# Antibody substitutions against a BrnT family toxin

The target, a BrnT family toxin from Chloroflexota: MWIEDLIWDDYNTEHIAWHQVERREVEEAVWGDVWFKKGPGKKRYYAYSQTREGRYLFVVLDREYDNYFYVVTARDMDDNDKRLYRRGRRR

The starting antibody Fv, numbered sequentially along each chain: VH: QVQLQQPGAELVKPGASVKLSCKASGYTEYFRKYNWVKQRPGQGLEWIGNINPYNGRTNYNERFKSKATLTVDTSSSTAYMQLSSLTSDDSAVYYCARLPGSYYGLSYWGQGTLVTVSA VL: EIVMTQAAPSVPVTPGESVSISCRSSKSFDSRYQRSLLYWFLQRPGQSPQLLIYRASERASGVPDRFSGSGSGTAFTLRISRVEAEDVGVYYCLQSLTPLRTFGAGTKLELK

All structures and binding outcomes described here came from computation, and none was measured.

Design 1. The substitution VL L97V shortened a CDR-L3 leucine that had rested against target Y65 and hydrogen-bonded to it through the backbone. The result was a predicted gain over the start, and this became the working design. The valine only grazed target Y65, D66 and Y68, while VH Y103 picked up contact with target T13. These contacts did not readily explain the gain.

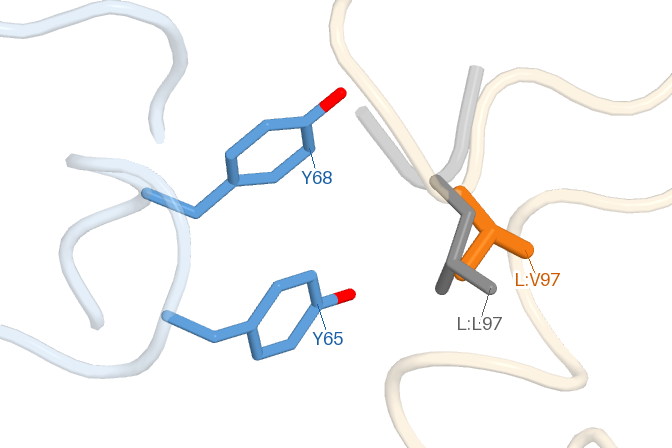
VL L97V is shown with target Y65 and Y68, with the old side chain gray, the new one orange and the target residues blue. The close-ups each come from a single predicted structure, whose polar contacts are dashed; the text goes by what most predictions agree on, which may be fewer bonds.

Design 2. In VH F31I + VL P99A, the CDR-H1 phenylalanine had lain against target E27, E28 and W31, and the CDR-L3 proline against target E4, D66 and Y68. A predicted gain followed, and both substitutions were carried forward. The isoleucine made no lasting target contact, and the alanine kept only target E4. However, VH R32 and K33 now leaned on target W31, with VH R32 also forming a backbone hydrogen bond to it. Removing the ring may have let CDR-H1 settle around the tryptophan, though neither substitution was tested alone.

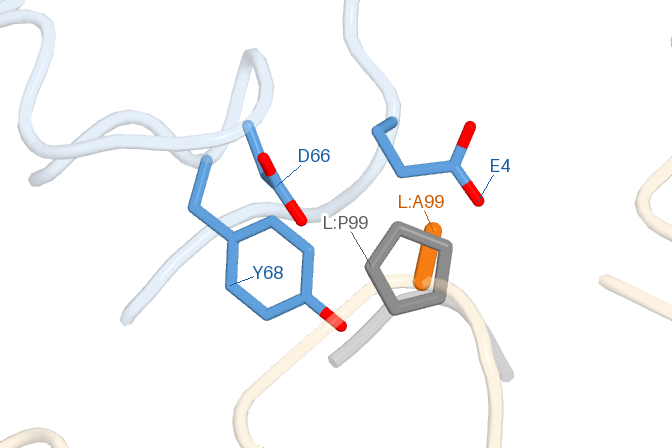
VL P99A is shown with target E4, D66 and Y68.

Design 3. VL T98K + A99H changed adjacent CDR-L3 residues, a threonine with a backbone hydrogen bond to target Y68 and the alanine touching target E4. The pair brought a large predicted loss and was dropped. The antibody could not be placed reliably, leaving no new contacts to interpret. Longer side chains may have crowded a loop that approached the target with its backbone.

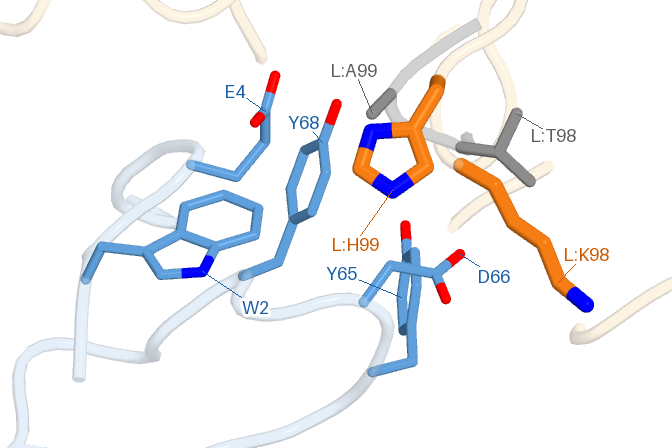
VL T98K + A99H is shown with target W2, E4, Y65, D66 and Y68.

Design 4. VH R57F + VL A99N replaced a CDR-H2 arginine lying against target W2, along with the alanine beside target E4. The predicted loss was large, and the working design stood. No dependable binding arrangement emerged, so the blame could not be divided between the substitutions.

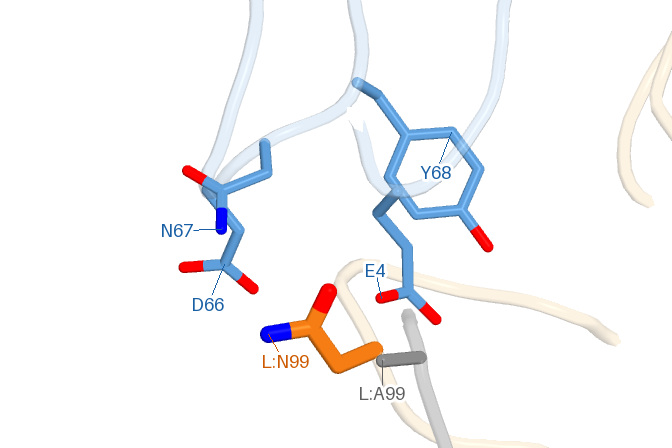
VL A99N is shown with target E4, D66, N67 and Y68.

Design 5. VH R57K exchanged the arginine on target W2 for another long, positive residue. This produced a large predicted loss and was not kept. Lysine still reached target W2, and VL R101 gained a salt bridge to target E4, but target W31 lost its hydrogen bonds with VH R32 and N52 and its packing with VH K33. Charge alone was apparently insufficient. Arginine's flat guanidinium group can stack on a tryptophan ring in a way that lysine's amine cannot.

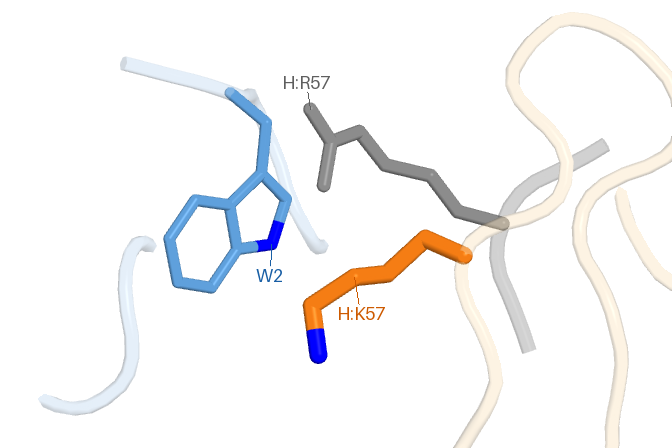
VH R57K is shown with target W2.

Design 6. VH R57I put a branched hydrocarbon in place of the same arginine beside target W2. The working design stayed, since the outcome was a large predicted loss. Isoleucine also touched the tryptophan, and the surrounding contacts changed as they had with lysine. Hydrophobic contact therefore seemed a poor replacement for arginine's particular reach and shape.

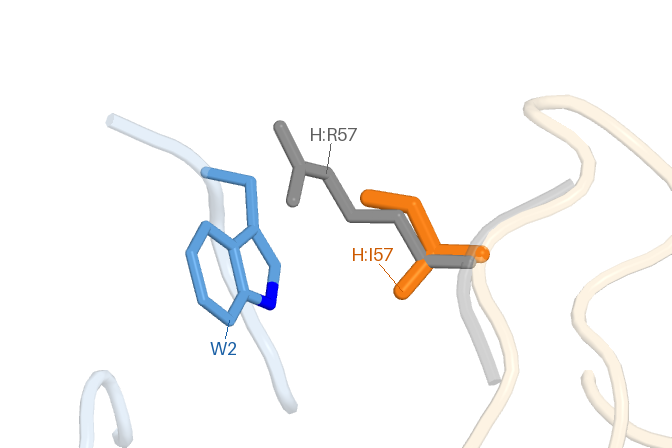
VH R57I is shown with target W2.

Design 7. VH E29R + VL S96D altered a CDR-H1 glutamate with no consistent target contact and a CDR-L3 serine whose backbone hydrogen-bonded to target Y68. Both were discarded after a large predicted loss. The modelled complex was too uncertain to inspect. Aspartate may have been unwelcome near the acidic stretch around target E4 and D5, but the VH charge reversal could equally have been responsible.

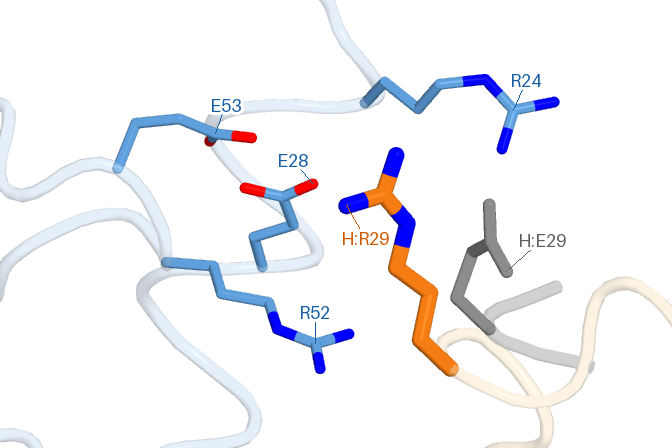
VH E29R is shown with target R24, E28, R52 and E53.

Design 8. VH N55D + VL R55H involved a CDR-H2 asparagine that brushed target W31 and G32 and a CDR-L2 arginine that just reached target D10. A large predicted loss left the working design unchanged. There was no trustworthy placement of the antibody. Both substitutions made it more negative near target acids, D33 and D10, which offered one possible explanation.

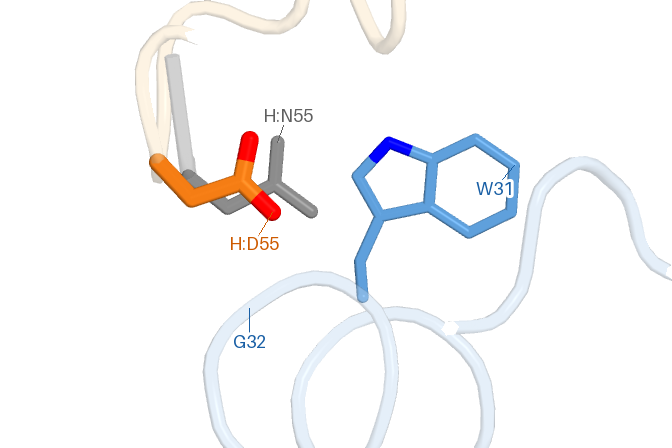
VH N55D is shown with target W31 and G32, with the variant laid onto the earlier design's pose.

Design 9. VH Y103M + VL Y33K replaced two tyrosines. The one in CDR-H3 had covered target W8, D9, D10 and R23 and hydrogen-bonded to D10, while the one in CDR-L1 had sat against target I7, E64 and Y70. The combination gave a large predicted loss and went no further. Methionine retained only target W8 and D9. Lysine formed a salt bridge with target E64 and still touched Y70, but gave up I7, suggesting that a ring suited this partly hydrophobic strand surface better. VH contacts with target W31 also fell away, and neither substitution could be singled out.

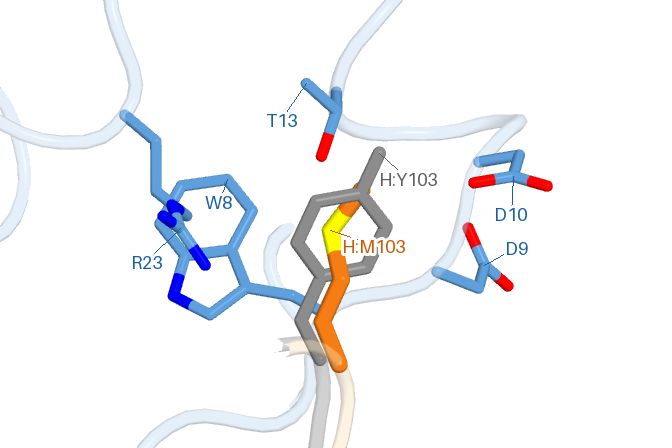
VH Y103M is shown with target W8, D9, D10, T13 and R23.

Design 10. VH K33N replaced a CDR-H1 lysine that had packed against target E4 and W31, formed a salt bridge with E4 and hydrogen-bonded to its backbone. The predicted loss was large, so the lysine stayed. The variant yielded no credible pose. Being shorter and neutral, asparagine probably could not span this site or pair with the glutamate as lysine had.

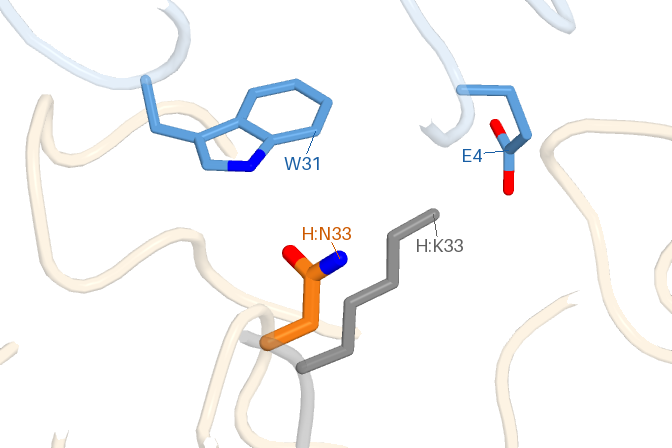
VH K33N is shown with target E4 and W31.

Design 11. VH R57Q exchanged the arginine against target W2 for a neutral, polar residue. It was set aside with a large predicted loss. Glutamine both touched and hydrogen-bonded to target W2, yet VH R32 and N52 lost their bonds to target W31, and VH K33 lost its bond to the backbone of target E4. The added local bond evidently did not replace what arginine had contributed, perhaps a role in positioning the neighboring loops.

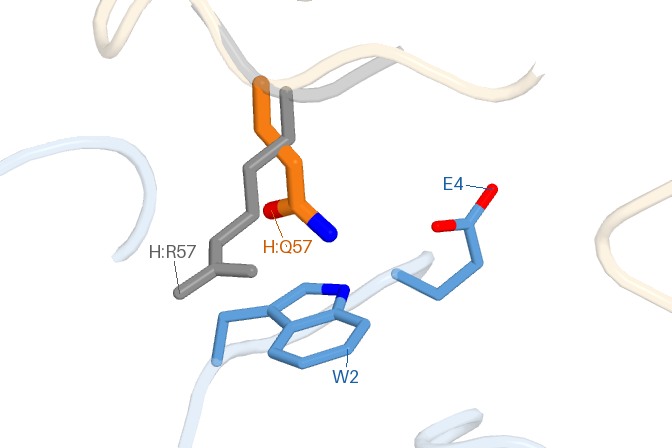
VH R57Q is shown with target W2 and E4.

Design 12. VL S96R + A99L enlarged the serine backbone-bonded to target Y68 and the alanine against target E4. This came out as a large predicted loss, and neither was retained. Arginine preserved the backbone bond and added a salt bridge to target D5, while leucine reached target D66 and bonded to it through the backbone. Meanwhile, VH K33 lost its packing with target E4, and VH N52 its bond to target W31. Extra bulk in CDR-L3 may have improved local contacts at the expense of the VH fit.

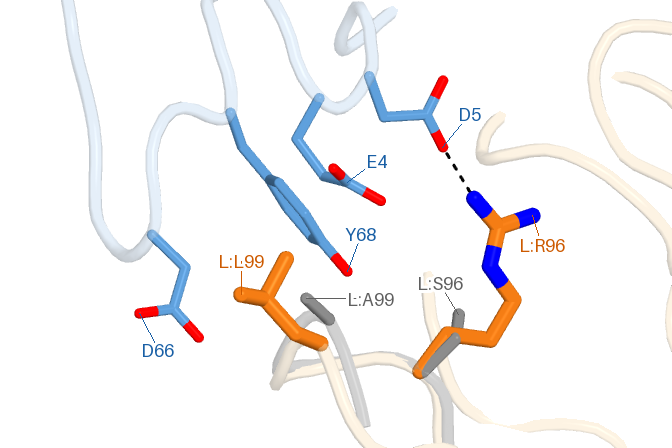
VL S96R + A99L is shown with target E4, D5, D66 and Y68.

Design 13. VH Y103S + VL T98S shrank the tyrosine spanning target W8, D9, D10 and R23 and the threonine backbone-bonded to target Y68. The pair delivered a predicted gain and became part of the working design. VH S103 touched target W8, made a backbone hydrogen bond to R23 and hydrogen-bonded to E27, while VL S98 preserved the bond to target Y68. In addition, VH Y104 bonded to the backbone of target R24, and VL R55 formed a salt bridge with target D10, although VL R101 lost a bond to target Y68. The smaller VH residue plausibly let CDR-H3 approach the R23–E27 helix, but the credit belonged to the pair.

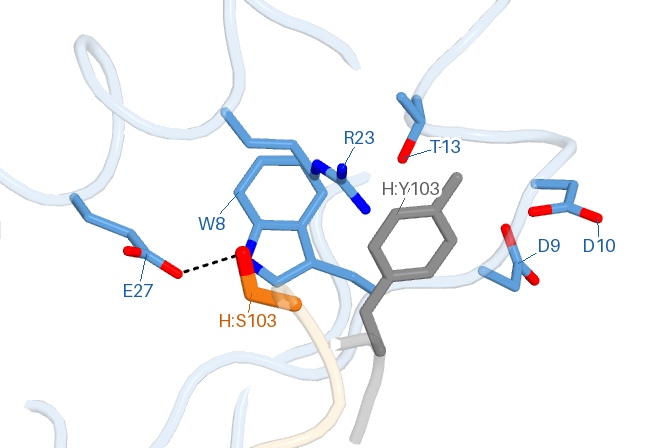
VH Y103S is shown with target W8, D9, D10, T13, R23 and E27.

Design 14. VH N52L + VL S96G replaced the CDR-H2 asparagine bonded to the backbone of target W31 and the serine backbone-bonded to target Y68. There was a predicted loss, and the working design was kept. Glycine maintained the bond to target Y68. Leucine, whose side chain cannot hydrogen-bond, touched target E4 instead of W31. VH K33 gained a salt bridge to target D5, but the bonds from VH R32 to target W31 and from VH S103 to target E27 disappeared. Losing the asparagine's polar anchor was a plausible cause, though greater flexibility from glycine could have contributed.

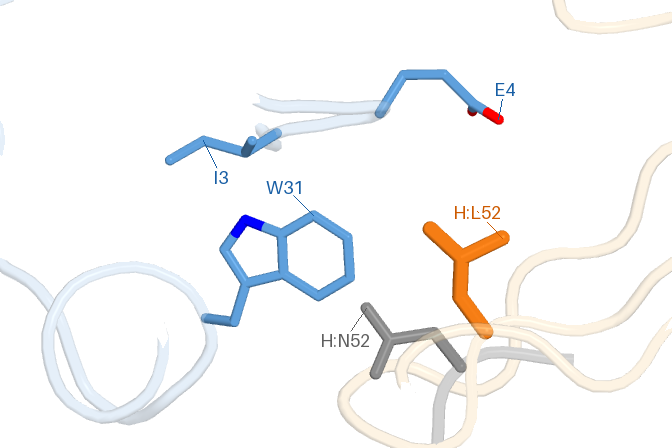
VH N52L is shown with target I3, E4 and W31.

Design 15. VH R57N + S103Y changed the arginine on target W2 and restored tyrosine where serine had engaged target W8, R23 and E27. A large predicted loss ruled the pair out. Asparagine scarcely reached target W2, and tyrosine lay against target W8 and R23 without the serine's hydrogen bonds. VH R32 and N52 again let go of target W31. Since single substitutions at VH R57 had already caused large predicted losses, this design said little about the tyrosine itself.

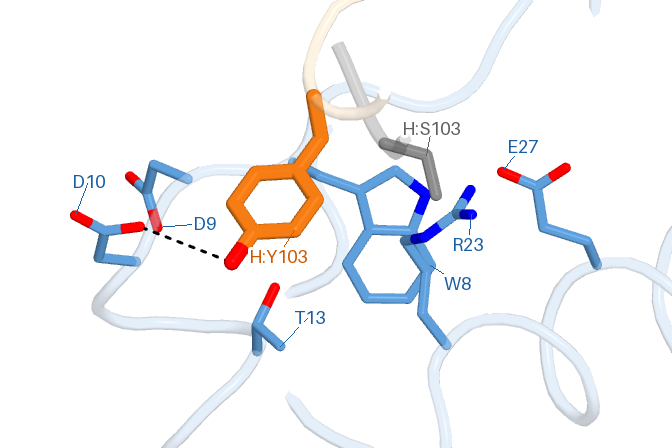
VH S103Y is shown with target W8, D9, D10, T13, R23 and E27.

Design 16. VH Y54D replaced the CDR-H2 tyrosine covering target W31 and G32. The substitution carried a large predicted loss and was not adopted. Aspartate touched only target W31, while VH Y30 lost contact with target R24, and VH R32 lost its packing with target E27 and its bond to W31. A short, negative side chain probably covered this loop poorly and may have been repelled by the nearby target acids.

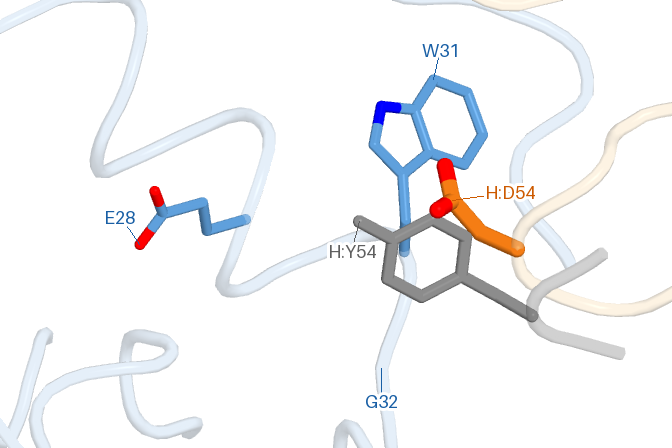
VH Y54D is shown with target E28, W31 and G32.

Design 17. In VH S102P + VL S98N, the CDR-H3 serine had touched target W8 and hydrogen-bonded to the backbone of L6 and W8, and the CDR-L3 serine had been backbone-bonded to target Y68. The working design remained after a large predicted loss. The antibody shifted, leaving proline against target D5 and Y68 and asparagine only skimming target D66. VH E29 also lost a salt bridge to target R52, which VH Y54 now contacted. Proline has neither a hydroxyl nor a backbone NH, so it may have undone the hold on the target backbone, although the asparagine's share was unknown.

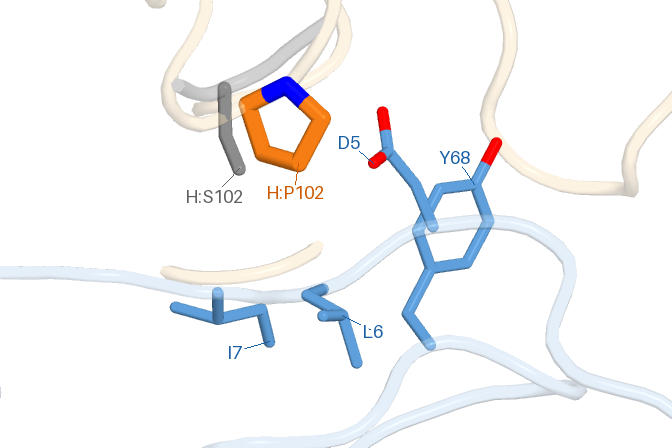
VH S102P is shown with target D5, L6, I7 and Y68, with the old binder laid onto the new pose.

The best overall was design 13, which carried VH F31I + Y103S and VL L97V + T98S + P99A. It represented a large predicted gain over the start, with moderate confidence in the modelled interface.

Its sequence: VH: QVQLQQPGAELVKPGASVKLSCKASGYTEYIRKYNWVKQRPGQGLEWIGNINPYNGRTNYNERFKSKATLTVDTSSSTAYMQLSSLTSDDSAVYYCARLPGSSYGLSYWGQGTLVTVSA VL: EIVMTQAAPSVPVTPGESVSISCRSSKSFDSRYQRSLLYWFLQRPGQSPQLLIYRASERASGVPDRFSGSGSGTAFTLRISRVEAEDVGVYYCLQSVSALRTFGAGTKLELK

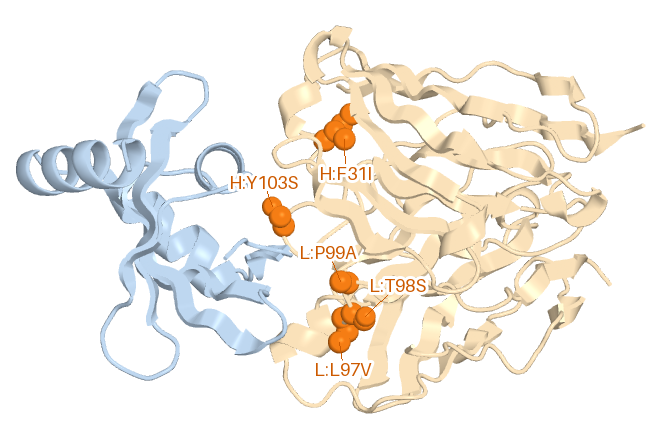
The whole final complex is shown with the target pale blue, the binder pale orange and the side chains that differ from the start as orange spheres.

For this target, the predictions favored arginine at VH 57 against target W2, lysine at VH 33 beside target E4, and tyrosine at VH 54 over target W31 and G32. Single substitutions supported each of these preferences. The final model also used positive side chains against the target's acids, with VH R32 at D5 and E27, VL R101 at E4, VL R32 at D9 and VL R55 at D10.

On the less direct evidence of paired substitutions, the predictions favored small hydrogen-bonding residues at VH 52, 102 and 103, facing the target backbone at W31, L6, W8 and R23. They also favored tyrosine at VL 33 over target I7 and Y70, and compact side chains at VL 96–99, where the CDR-L3 backbone met target Y65 and Y68. They argued against enlarging that loop, adding negative charge near the target's acids, or accepting a new local contact at the cost of the hydrogen bonds around target W31.